Researcher: The starting design is a nanobody against an XRE-family helix-turn-helix domain from a Bacillota DNA-binding transcriptional regulator.

Target: MLVPNELKAARIRGGYSQKKLAQLALLGETSYSKRENGVVPFTINEVSNIAKILNLSSEEIMKIFFNEKVAFDATDKIS

Starting nanobody: QVQLVETGGGLVQAGGSLRLSCATSGFTIRIFPLGWYRQAPGKERELVASITNRGFPIYADSVKGRFTISRDNAKNTISLEMNSLKPDDTAVYYCNIIGESPGLEDNWGQGTQVTVSS

How does it sit?

Modeller: All structures and binding outcomes here are computed, with no measurement behind them. Numbering is sequential along each chain, not by an antibody scheme.

The nanobody covers a largely helical patch. Its P33 rests on target K20 and L24, its I98 on Q23 and L24, and its framework L47 on L26. In CDR2, S50 lies against target L24 and hydrogen-bonds to its backbone, T52 meets I53, R54 meets N55, F56 lies on N49 and K52, and I58 touches A25, L26, N49 and I53. In CDR3, E100 hydrogen-bonds to target S17.

Researcher: Taking that as the template, what do nanobody substitutions F56M and G99S do?

Modeller: Predicted affinity is lower. M56 keeps target K52 but loses N49, perhaps because a flexible chain covers less than a flat ring. S99 lacks glycine's faint contact with target K20 and Q23, and nanobody I58 leaves target A25. The template stays.

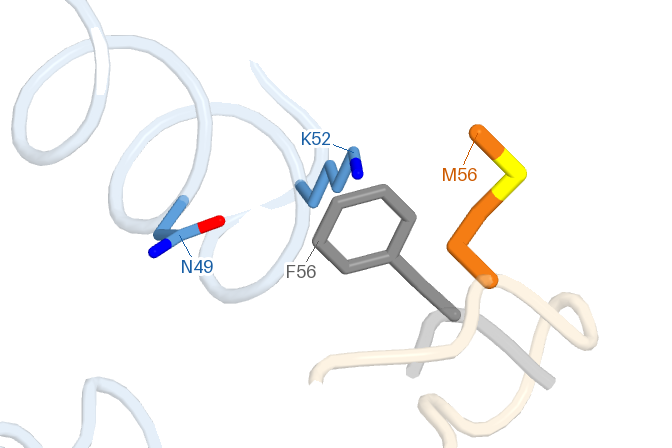
F56M beside target N49 and K52, with the old side chain gray, the new one orange and target residues blue. Here and below, any dashes link polar atoms that lie close in one sampled model; the text follows the consensus of the predictions, so the two can differ.

Researcher: What about R54K, I98V and E100N?

Modeller: They are expected to hurt badly. The mutant has no reliable pose, so its contacts are unknown. It alters the side chains meeting target N55, Q23, L24 and S17 all at once, and the small changes may add up.

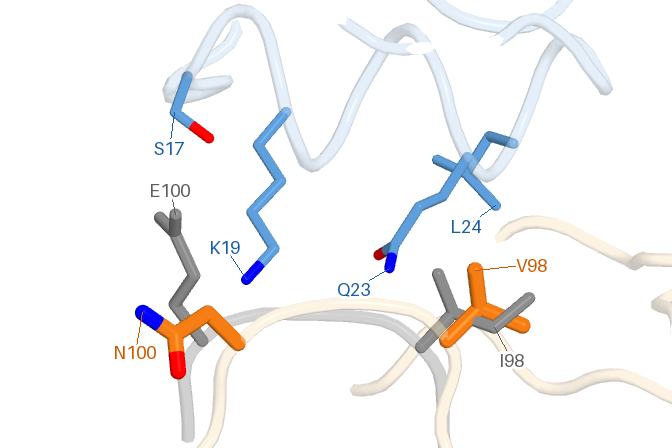
I98V and E100N with target S17, K19, Q23 and L24.

Researcher: And G99H with E100Q?

Modeller: That pair is computed to be strongly unfavorable, and its placement is uncertain. Histidine adds bulk near target K20 and Q23, while glutamine removes a negative charge near the target's lysines. Either could matter.

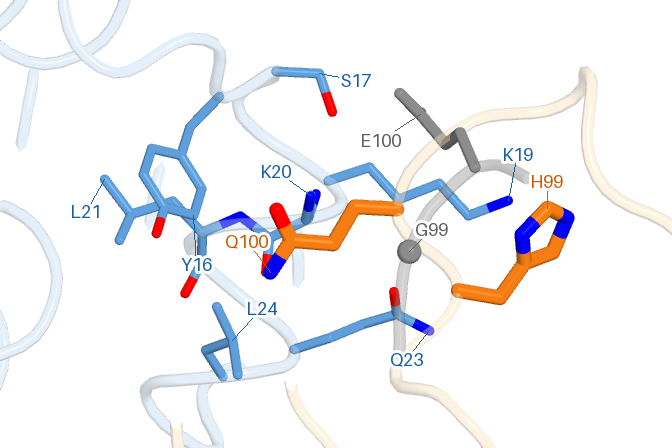
E100Q and G99H laid onto the template's pose, with target Y16, S17, K19, K20, L21, Q23 and L24.

Researcher: How does F56Y with P57A fare?

Modeller: Predicted affinity is higher, and this mutant becomes the template. Y56 still lies on target K52 and now hydrogen-bonds to N49, a plausible benefit of adding a hydroxyl to the ring. Position 57 has no stable target contact before or after, though removing proline may relax the loop. The backbone of nanobody G99 also gains a hydrogen bond to target Q23.

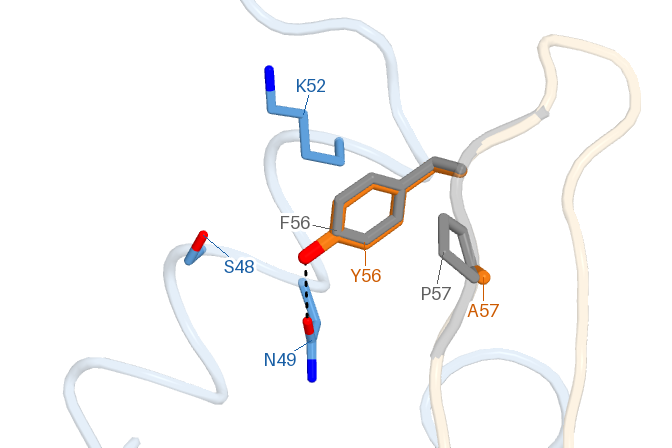
F56Y and P57A with target S48, N49 and K52.

Researcher: What happens with Y56E, Y59E and G99T?

Modeller: The combination is expected to hurt. E56 touches target K52 but loses the hydrogen bond to N49, and T99 loses the backbone bond to Q23. Position 59 only grazes target L26 either way. Those lost bonds may explain the decline, and the template stands.

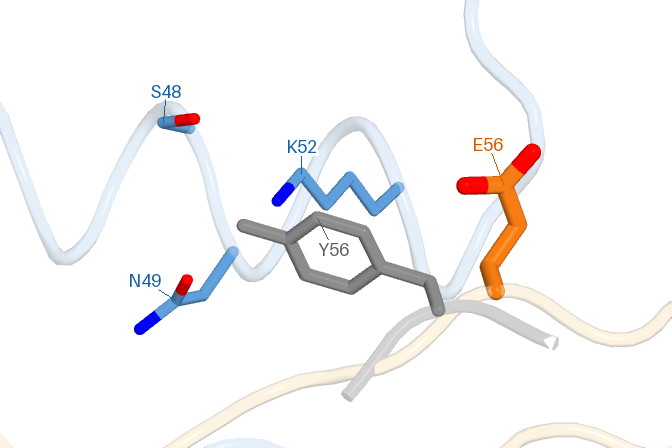
Y56E with target S48, N49 and K52.

Researcher: And I29F, N53T and I58V?

Modeller: These are computed to be favorable and are carried forward. V58 keeps target A25, L26 and N49 while giving up I53. Positions 29 and 53 of the nanobody make no lasting target contact in either form. The contacts don't explain the gain.

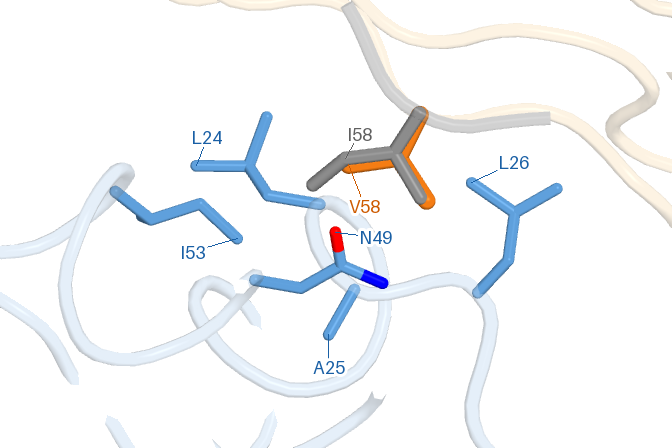
I58V with target L24, A25, L26, N49 and I53.

Researcher: On that template, what does Y56E do alongside Y59F?

Modeller: Predicted affinity falls a long way. E56 keeps target K52 but loses both tyrosine's packing and its hydrogen bond at N49, while F59 just brushes L26. Nanobody A57 gains a backbone hydrogen bond to target K52, and V58 reaches I53, without making up the loss. An acid beside that lysine seems a poor replacement for the ring.

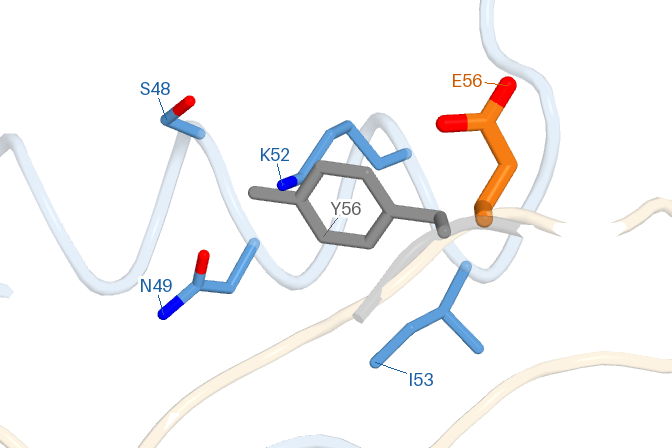
Y56E with target S48, N49, K52 and I53.

Researcher: What about S50R and I51V?

Modeller: Expect them to hurt greatly, with no dependable pose predicted. The template's small S50 sits close enough to bond to target L24's backbone, so arginine may not fit. I51 only skims L24, but its substitution could also contribute.

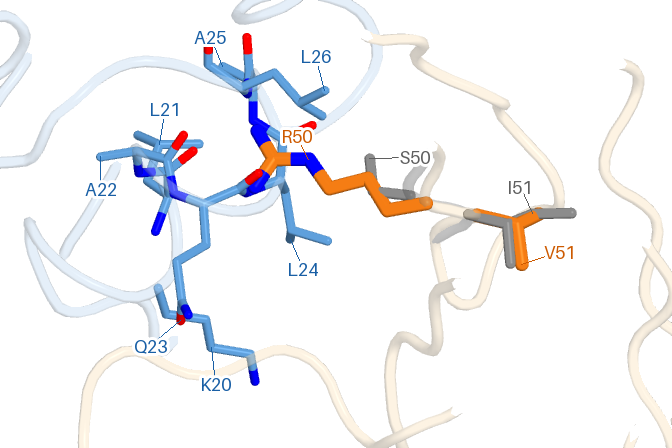
S50R and I51V laid onto the template's pose, with target K20, L21, A22, Q23, L24, A25 and L26.

Researcher: And I51Y with Y56H?

Modeller: Predicted affinity is much lower, and the binding position is unresolved. Histidine may be too short to reproduce tyrosine's bond to target N49. Position 51 usually faces a nanobody's core, where a large ring could disturb CDR2.

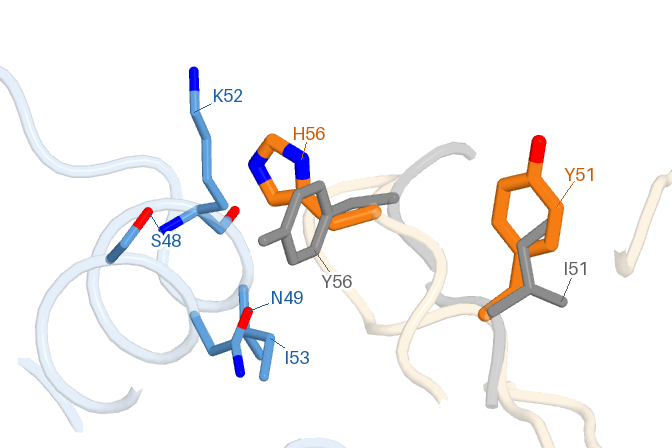
Y56H and I51Y laid onto the template's pose, with target S48, N49, K52 and I53.

Researcher: How about Y56W and I98T?

Modeller: The mutant is computed to be very unfavorable and has no trustworthy pose. Tryptophan is aromatic but bulkier, with no hydroxyl to offer target N49. Threonine puts a smaller, polar group where isoleucine covers target Q23 and L24. Their effects can't be separated.

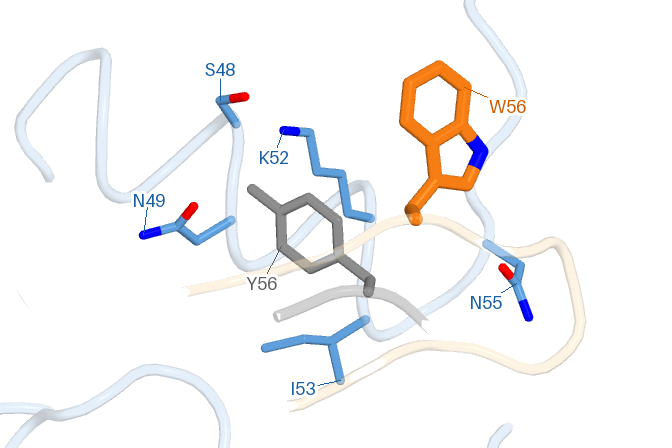
Y56W with target S48, N49, K52, I53 and N55.

Researcher: What do S50N and T52L give?

Modeller: A much lower predicted affinity. N50 keeps the hydrogen bond to target L24's backbone but no longer packs against that residue, and L52 still meets target I53. Nanobody P33 loses target K20, and Y56 loses its packing on N49, although nanobody K64 gains a hydrogen bond to target N45. The larger side chains may shift the whole fit.

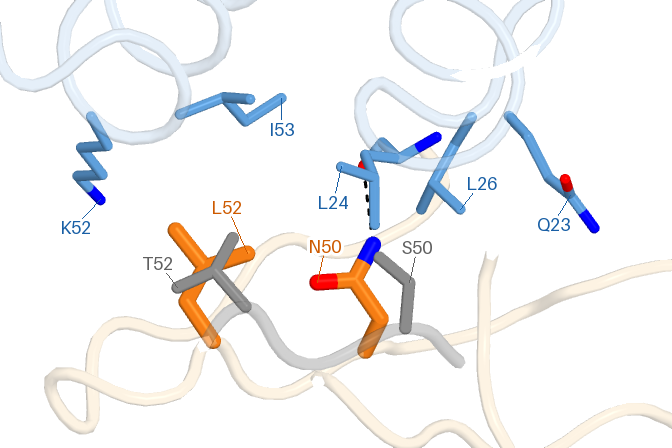
S50N and T52L with target Q23, L24, L26, K52 and I53.

Researcher: And P33L, R54G and V58F?

Modeller: Together they are expected to hurt severely, and the pose is too uncertain to read. Leucine replaces the compact ring on target K20 and L24, glycine removes the side chain touching N55, and phenylalanine may crowd A25, L26 and N49.

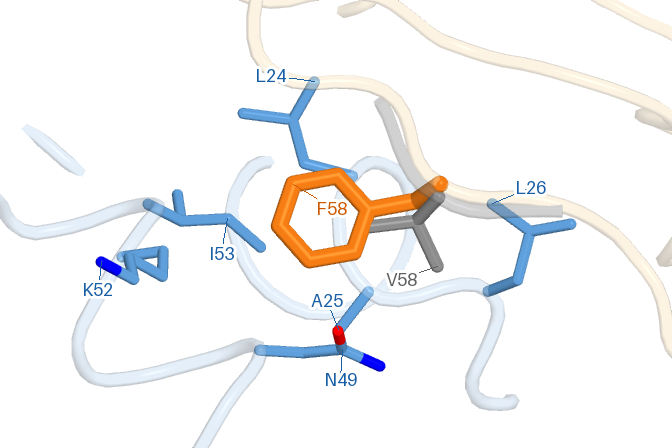
V58F laid onto the template's pose, with target L24, A25, L26, N49, K52 and I53.

Researcher: What about L34F and E100D?

Modeller: This pair is expected to help, making it the new template. D100 keeps the hydrogen bond to target S17 and adds packing on K19, so the shorter acid may suit this positively charged edge. Neither residue at 34 holds a target contact, though an indirect effect is possible.

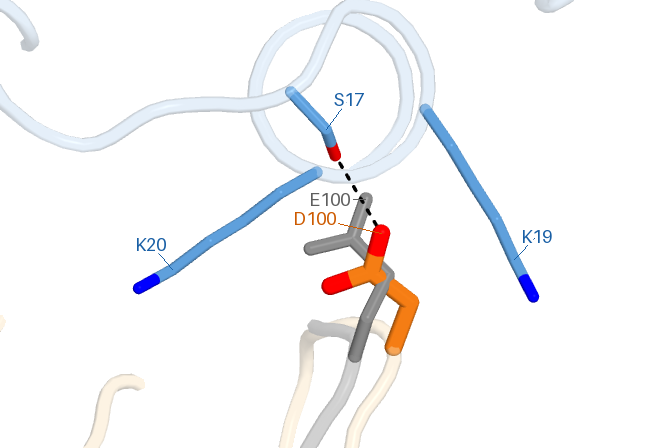
E100D with target S17, K19 and K20.

Researcher: From there, what do P33A, Y56L and D100N do?

Modeller: Predicted affinity drops sharply, with no convincing pose. Alanine offers less surface to target K20 and L24. Leucine's side chain cannot hydrogen-bond to N49, and it replaces a ring that in this template also reaches I53. Asparagine removes the charge beside target K19. Any of these could contribute.

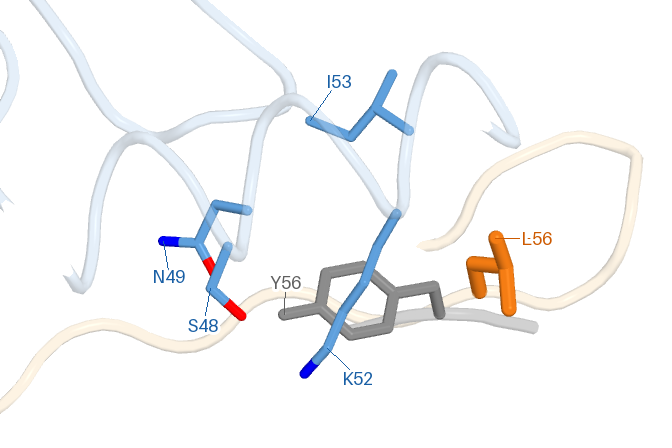
Y56L with target S48, N49, K52 and I53.

Researcher: And Y56R with Y59F?

Modeller: They are computed to be highly unfavorable, and the mutant cannot be placed with confidence. Arginine trades the ring for a positive charge near target K52, which may repel it. Position 59 has only marginal contact with target L26, but F59 can't be excluded as a cause.

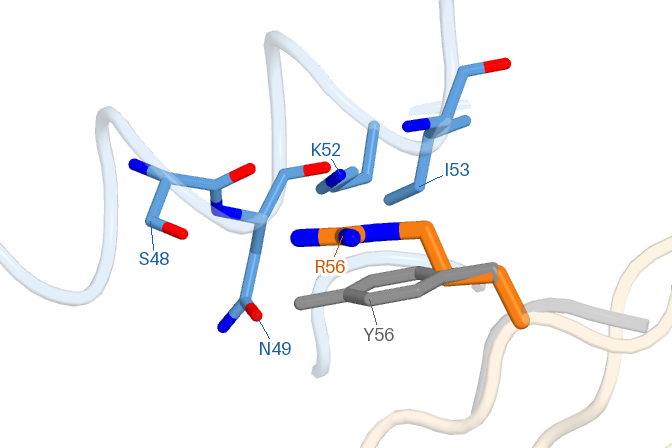
Y56R laid onto the template's pose, with target S48, N49, K52 and I53.

Researcher: How do R54H, Y56N and Y59M fare?

Modeller: Predicted affinity is far lower. H54 loses target N55. N56 touches target K52 and bonds to its backbone, but abandons N49 and I53, while M59 still grazes L26. Nanobody A57 gains a backbone bond to target K52, and V58 picks up I53. These additions apparently cannot replace the lost coverage.

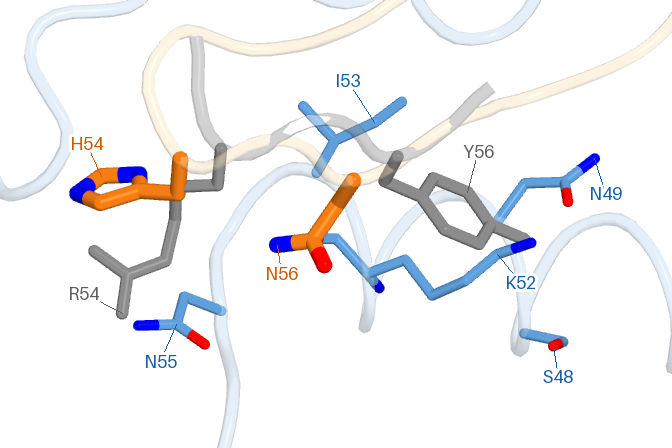
Y56N and R54H with target S48, N49, K52, I53 and N55.

Researcher: Which design is best overall?

Modeller: The template carrying I29F, L34F, N53T, F56Y, P57A, I58V and E100D. Its predicted affinity is far higher than the starting design's, and its interface is modelled with confidence.

Final nanobody: QVQLVETGGGLVQAGGSLRLSCATSGFTFRIFPFGWYRQAPGKERELVASITTRGYAVYADSVKGRFTISRDNAKNTISLEMNSLKPDDTAVYYCNIIGDSPGLEDNWGQGTQVTVSS

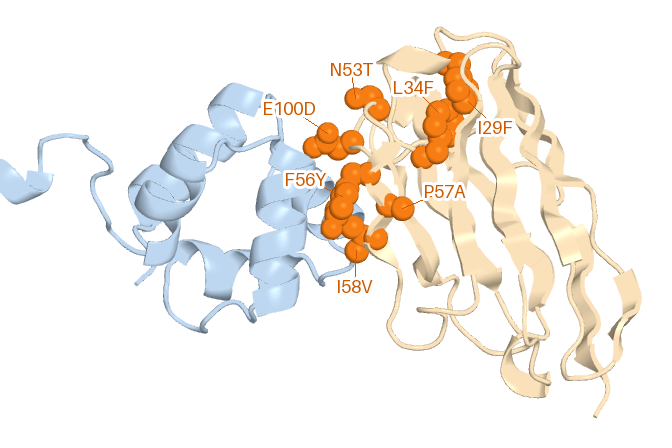
The whole final complex, with the target pale blue, the nanobody pale orange and side chains that differ from the start as orange spheres.

Researcher: What does this target want from a binder?

Modeller: Every mutant combines substitutions, so preferences at single positions are inferences. The predictions favor close, compact packing around target L24, from nanobody P33, a small hydrogen-bonding S50 and a hydrophobic I98, with L47 on target Q23 and L26. They favor modest side chains at nanobody 52 and 58: threonine against target I53, and valine against A25, L26 and N49.

At nanobody 56 they favor tyrosine, which bonds to target N49 while covering N49, K52 and I53. At the edges they favor keeping R54 against target N55, and an acid at 100, preferably aspartate, beside target S17 and K19.

They disfavor combinations that add bulk at nanobody 50, 52 or 58, replace P33, shorten I98, give G99 a side chain, neutralize position 100 or give up the tyrosine at 56, even when new hydrogen bonds appear elsewhere.